# A nanobody against a Sphingomonas addiction module component

The target was an addiction module component from Sphingomonas guangdongensis, possibly a single domain of the full protein.

Target sequence: MAMLENFDRNDLARVLRHLRDAAEERRALDHEEAGTGVTDPEWPHGGSYADRLRTSIESSRRAVSDQQVLAAWQMTTGEAGDPDADLLIAEIERRNLDL

The site combined helical residues, including Trp73, Asp86 and Ile89, with a loop running from Thr76 to Ala80 and the chain's end at Leu97 to Leu99. The binder was a nanobody, numbered here sequentially rather than by an antibody convention.

Starting design: QVQLQESGGGLVQAGGSLRLSCAASGNILLIKTTGWYRQAPGKERELVASISFDDSTNYADSVKGRFTISRDNAKNTVYLQMNSLKPEDTAVYYCAAGRYYYPSGRTLTPEDWNYWGQGTQVTVSS

Co-folded model of the target and the binder:
């Protein structure tokens, strides 16, 4: 998979922001599914808060291409214990880019 | 997946030299650190040398001044130049690669490495 040649620090920040947003929403979804069970009464068309979270998570992840995830990884130091490094590795694994 | 292939092992007389190669293929952009381990019969694997993406290196005390690790990014290959070889250097040498960068001073264990080669035998005769 080819590296993006014009990927800069602003691109890195944008990638990390999208992935952090998805991770925060994933934690909220996990809490919701663990039985706190709050139904959004303003969603009368059969949608649920959990479904809105799933949609938002997918949207955040789709905003970042596979090539952008790998470029972000290349640009970071990848230091063990760095939250940004862990975030990127988790997404690389989720997308199966380690194949 | 990352695949690592070692080459360059063999039989050499004490005082001689060998150069080991570790060629990486697959998703090599995942690799931040590459290293060489060795394992003699009846002993645990020990880290011999490592090189990180920024070309920082680390060596076991037993090989300092005799072994040099280097990298050729164009060939996706890491080398271990072994000079002044001793019978005590006899072992199977393994290439290993890790996804993370490890700052200087951290002790690495075999569990810190994500990918391993199959090993190449180095035998140093008296």
């Amino acid at each position: 998979m080819a590296m993006l040649e014009n990927f800069d620090r602003n691109d890195l920040a944008r990638v990390l922001r999208h992935l952090r947003d998805a991770a925060e929403e994933r934690r909220a979804l996990d809490h919701e599914e663990a039985g706190t069970g709050v139904t959004d009464p303003e969603w009368p068309h059969g949608g649920s808060y959990a479904d809105r979270l799933r949609t938002s998570i997918e949207s955040s992840r789709r905003a970042v291409s596979d090539q952008q995830v790998l470029a972000a990884w290349q640009m970071t130091t990848g230091e063990a214990g760095d939250p940004d490094a862990d975030l990127l590795i988790a997404e690389i694994e989720r997308r199966n880019l380690d194949l | 997946q990352v695949q690592l292939q070692e080459s360059g092992g063999g039989l050499v007389q004490a005082g001689g030299s060998l150069r080991l190669s570790c060629a990486a293929s697959g998703n090599i952009l995942l690799i931040k650190t590459t290293g060489w381990y060795r394992q003699a019969p009846g002993k645990e694997r020990e880290l011999v040398a490592s090189i990180s993406f920024d070309d920082s290196t680390n060596y076991a005390d037993s090989v300092k001044g005799r072994f040099t690790i280097s990298r050729d990014n164009a060939k996706n290959t890491v080398y271990l130049q072994m000079n002044s070889l001793k019978p005590e250097d006899t072992a199977v040498y393994y290439c290993a690669a890790g996804r993370y960068y490890y700052p200087s001073g951290r002790t690495l264990t075999p569990e810190d490495w994500n990918y391993w080669g199959q090993g190449t035998q180095v035998t140093v005769s008296s």

Initially, the binder's CDR1 lay against target Trp73 and the chain's end, while CDR3 bridged the loop and the helix carrying Asp86. All structures and binding effects described here were computed, and none was measured.

## Y100F

Y100F was predicted to be damaging. In CDR3, binder Tyr100 had rested against target Trp73, Ala80, Ala85 and Ile89 and hydrogen-bonded to Asp86. Phenylalanine kept the ring but lacked the hydroxyl, and the variant could not be placed reliably, suggesting that this polar group helped locate the ring.

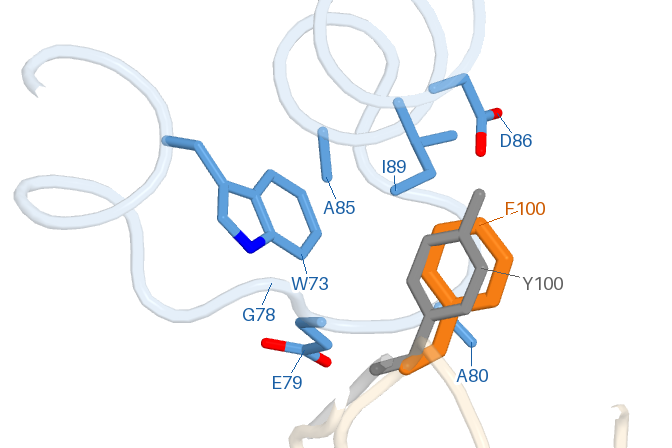
Y100F near target Trp73, Ala80, Asp86 and Ile89, with the old side chain gray, the new one orange and target residues blue. Dashes in these pictures mark polar contacts in a single prediction; the discussion ignores those that don't recur across predictions.

## L29F

By the score, L29F was far inferior to the starting design. Binder Leu29, in CDR1, had touched target Met3. The larger, stiffer phenylalanine gave no dependable model of the complex, leaving the cause unclear.

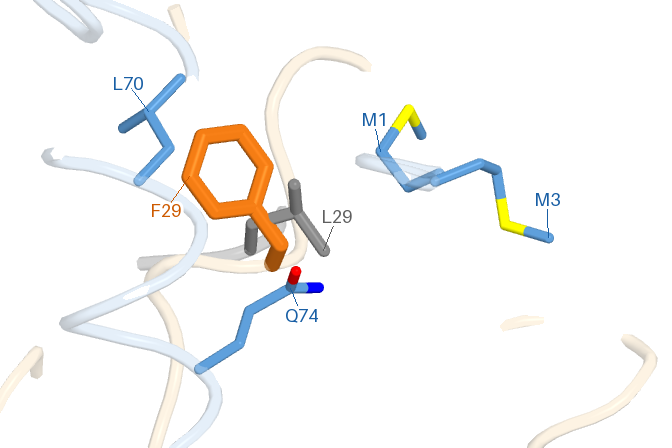
L29F beside target Met1, Met3, Leu70 and Gln74.

## L29Y+R99Y+E111S

The combination L29Y+R99Y+E111S was predicted to be advantageous and became the best design so far. Binder Tyr29 only grazed target Met1, Trp73 and Gln74, replacing leucine's contact with Met3. In CDR3, Tyr99 kept arginine's contact with target Ile89 but gave up salt bridges to Glu93 and Asp98. Neither glutamate nor serine at CDR3 position 111 consistently reached the target. Binder Gln1 and Asn27 also lost hydrogen bonds to the backbone of target Leu99.

These mostly lost contacts did not explain the gain, and no single substitution could be credited.

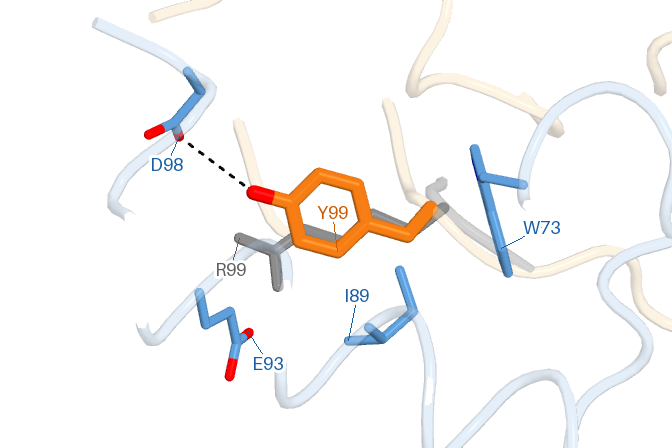
R99Y among target Trp73, Ile89, Glu93 and Asp98.

## Y100F in the triple variant

On the new background, Y100F was predicted to be severely damaging. Without the hydroxyl that bonded to target Asp86, the binder's placement again became uncertain. A nonpolar ring alone apparently could not replace tyrosine.

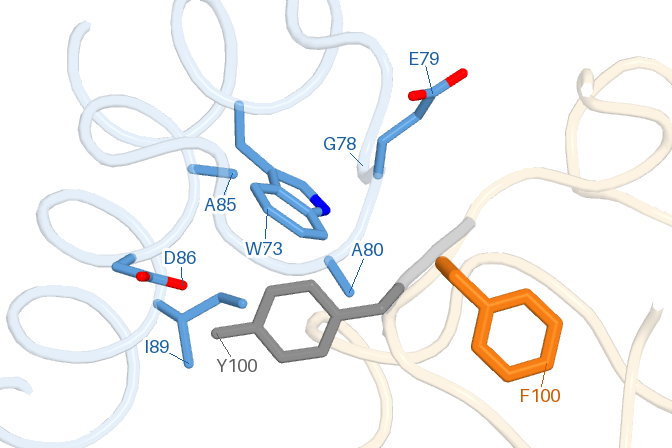
Y100F near target Trp73, Ala80, Ala85, Asp86 and Ile89.

## Y100W

Y100W scored as far inferior to the best design so far, and no trustworthy binding arrangement emerged. Tryptophan can donate a hydrogen bond, but its bulkier ring presents the donor at a different angle. It probably could not both reach target Asp86 and fit between Ala80 and Ile89.

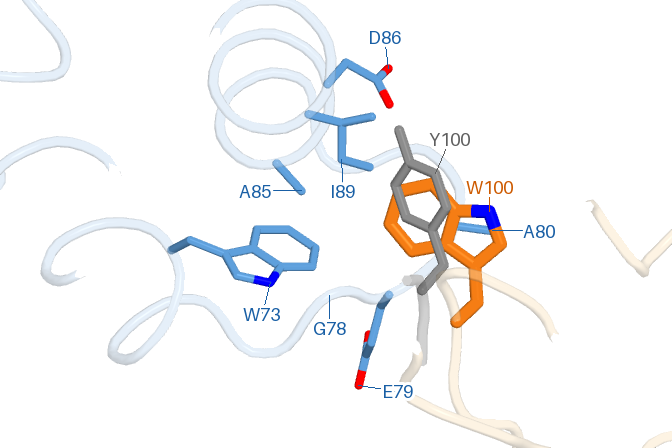
Y100W near target Trp73, Ala80, Asp86 and Ile89.

## Y100R

Y100R was also inferior by the score. Binder Arg100 formed a salt bridge with target Asp86, bonded to the Glu79 backbone and touched Ala80. Binder Asn27 and Tyr115 gained hydrogen bonds to the backbone of target Leu99 and Asp98, respectively. However, tyrosine's contacts with Trp73, Ala85 and Ile89 disappeared, suggesting that extra polar bonds could not compensate for lost ring packing.

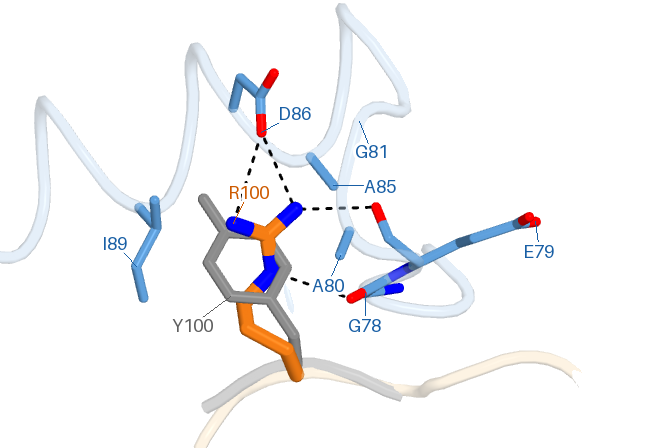
Y100R near target Glu79, Ala80, Asp86 and Ile89.

## K32D+R106L+Y115N

Together, K32D+R106L+Y115N were predicted to be highly damaging, with no reliable placement of the binder. In CDR1, Lys32 had lain against target Trp73 and Thr77 and bonded to the backbone of Trp73 and Thr76. CDR3 residues Arg106 and Tyr115 had merely brushed target Ala80 and Asp98, respectively. Short, negative aspartate cannot donate hydrogen bonds to backbone carbonyls as lysine does, making K32D a plausible but unproven cause.

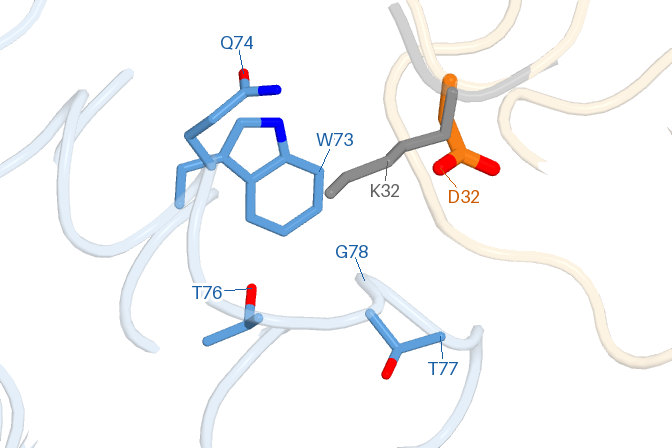
K32D, laid onto the earlier design's pose, beside target Trp73, Thr76 and Thr77.

## G98A

G98A was superior by the score and was carried forward. Neither glycine nor alanine at this CDR3 position made lasting contact with the target. Alanine restricts backbone motion and may have steadied the loop just before binder Tyr99 and Tyr100, although the contacts offered no direct explanation.

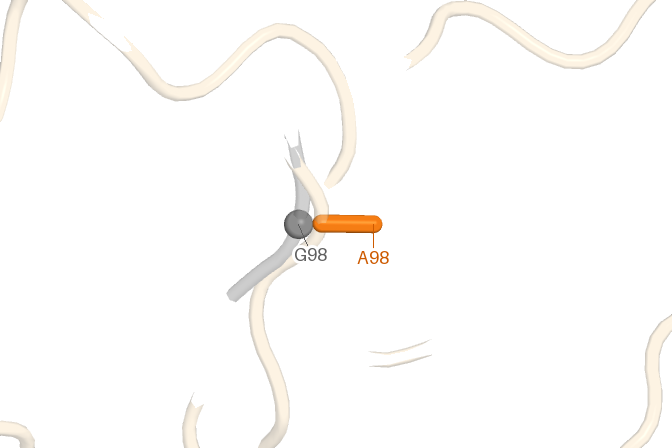
G98A, with no target residue close enough to be drawn.

## R106Y

R106Y was predicted to be advantageous and joined the best design so far. By this stage, binder Arg106 in CDR3 had been hydrogen-bonding to the backbone of target Ala80. Tyrosine instead lay against that residue. A flat, less flexible side chain may have suited this small nonpolar surface better.

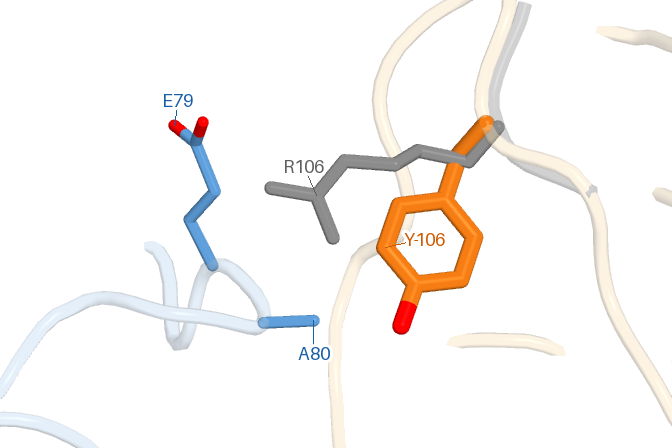
R106Y beside target Glu79 and Ala80.

## P103A

P103A was predicted to be tolerated, scoring about level, and was not adopted. Binder Pro103, in CDR3, had rested on target Glu79, which alanine only skimmed. Binder Tyr106 also lost its contact with Ala80, so neither that contact nor the proline ring appeared indispensable.

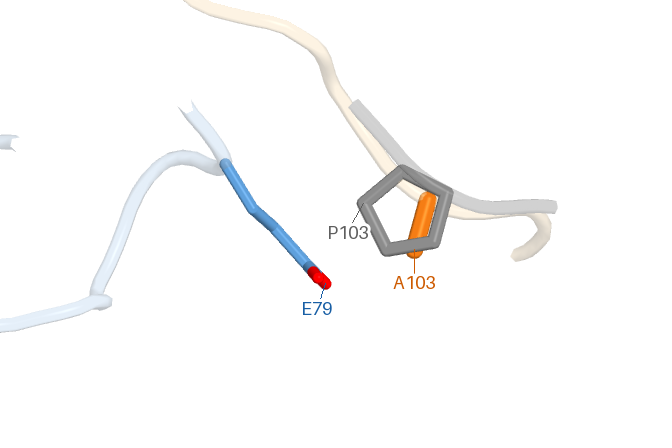
P103A beside target Glu79.

## Y99D

The score placed Y99D far below the best design so far, and the modelled complex became uncertain. Binder Tyr99 had covered target Ile89 and by now also hydrogen-bonded to Asp98. Aspartate removed the ring and introduced negative charge near target Glu93 and Asp98, where repulsion was likely.

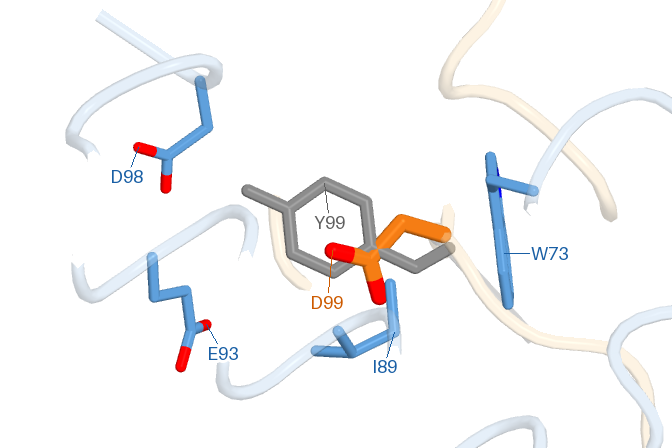
Y99D, laid onto the earlier design's pose, near target Trp73, Ile89, Glu93 and Asp98.

## P103V

P103V was predicted to be strongly damaging. Valine preserved the contact with target Glu79, but interactions shifted at the target's chain end. Binder Leu30 and Tyr99 lost their contacts with Asp98, Gln1 bonded to it differently, and Asn27 settled against Asp98 and Leu99. Since alanine had been tolerated, valine's branching may have disturbed CDR3 and shifted the binder.

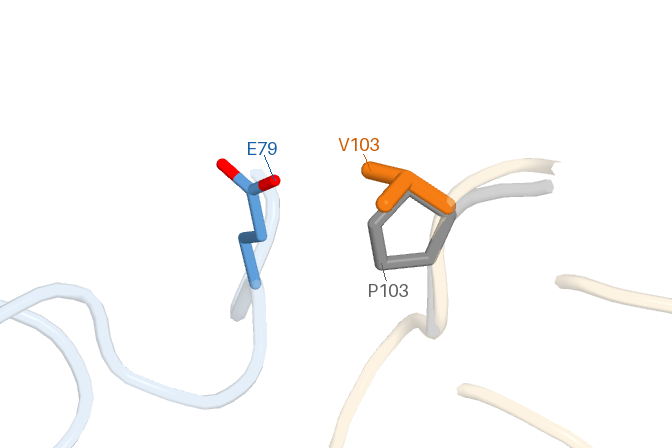
P103V beside target Glu79.

## N27D+Y100W+Y115D

N27D+Y100W+Y115D proved far inferior by the score and yielded no credible complex. In CDR1, Asn27 had bonded to the backbone of target Leu97 and Leu99, while binder Tyr115 had lightly touched Asp98. Both aspartates brought negative charge toward this acidic end of the target. Their effects could not be separated from Y100W, which had already scored very poorly alone.

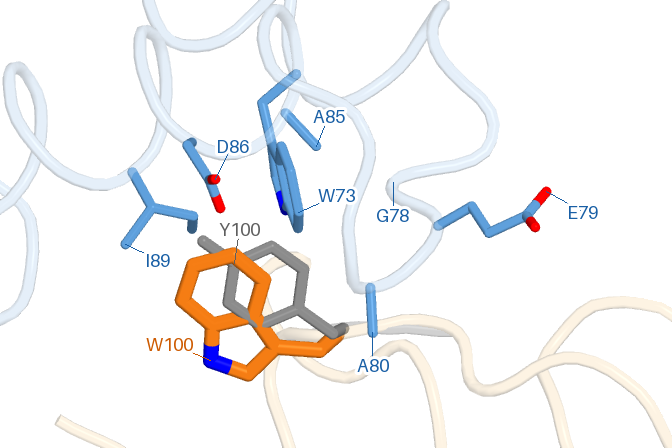
Y100W, laid onto the earlier design's pose, near target Trp73, Ala80, Asp86 and Ile89.

## Y100L

The prediction for Y100L was damaging. Binder Leu100 still touched target Ala80 but lost tyrosine's contacts with Ala85 and Ile89 and its hydrogen bond to Asp86. Hydrophobicity without tyrosine's reach and polar tip appeared insufficient.

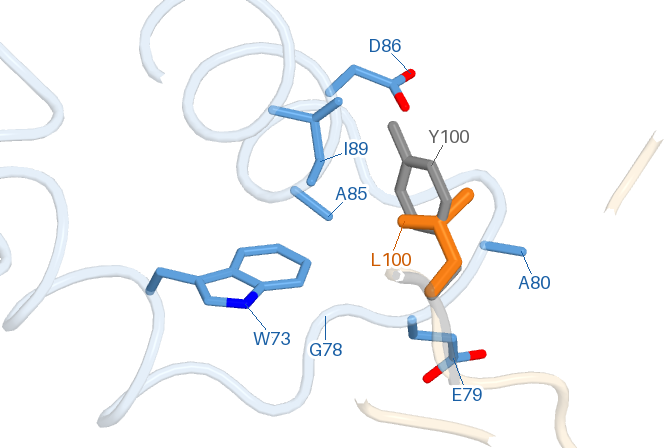
Y100L near target Ala80, Ala85, Asp86 and Ile89.

## Y29L+Y99R+W113Y

Y29L+Y99R+W113Y, which restored two starting residues, was far inferior by the score. Binder Tyr29 had come to rest on target Leu70, whereas leucine touched Gln74 and bonded to it through its backbone. Arg99 kept the Ile89 contact and regained salt bridges with target Glu93 and Asp98. CDR3 position 113 had no stable target contact before or after. Binder Tyr101 and Tyr106 lost their contacts with target Thr77 and Ala80, respectively.

Restored salt bridges thus did not ensure a better prediction, though the responsible substitution remained unknown.

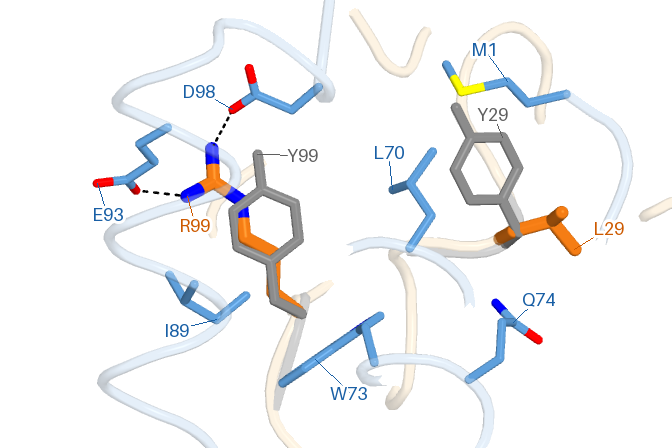
Y99R and Y29L near target Leu70, Gln74, Ile89, Glu93 and Asp98.

## Y102R

Y102R was predicted to be very damaging, leaving the binder without a well-defined position. In CDR3, Tyr102 had lain against target Ala80. Flexible, charged arginine was probably a poor replacement for a ring on this nonpolar patch, despite the acidic residues nearby.

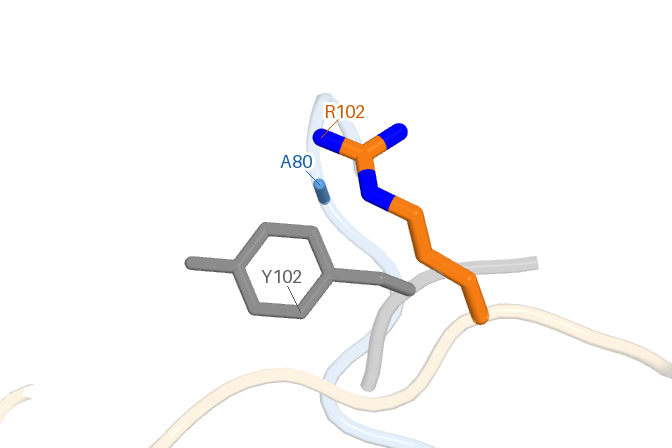
Y102R beside target Ala80.

## The final design

The best design overall carried L29Y+G98A+R99Y+R106Y+E111S. It was far superior to the start by the score, and its interface was predicted with confidence.

Final design: QVQLQESGGGLVQAGGSLRLSCAASGNIYLIKTTGWYRQAPGKERELVASISFDDSTNYADSVKGRFTISRDNAKNTVYLQMNSLKPEDTAVYYCAAAYYYYPSGYTLTPSDWNYWGQGTQVTVSS

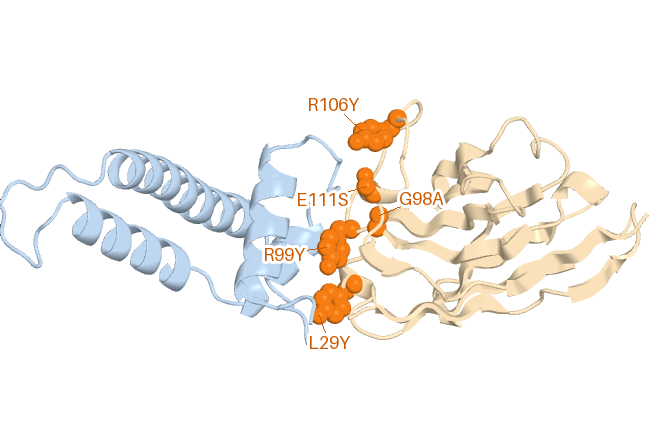
The final complex, with the target pale blue, the binder pale orange and side chains that differ from the start as orange spheres.

## What this target wants from a binder

The predictions favored a tyrosine-rich CDR3. Binder Tyr100, which combined packing against target Ala80, Ala85 and Ile89 with a hydrogen bond to Asp86, outscored every replacement tried. Tyr102 and Tyr106 rested on target Ala80, while Tyr101 paired its backbone with Gly78 and Ala80. Alanine was preferred to glycine at binder position 98, and proline or alanine suited position 103.

Binder Tyr29 and Tyr99, against target Leu70 and Ile89 respectively, were favored as part of a combination. In CDR1, the models also featured Asn27 and Lys32 bonding to the target backbone and Leu30 against target Ile92, although none was tested alone.

The predictions disfavored replacing binder Tyr100, or introducing phenylalanine at 29, aspartate at 99, arginine at 102 or valine at 103. Although the site was acidic, they generally favored well-fitted rings with polar tips over added positive charge.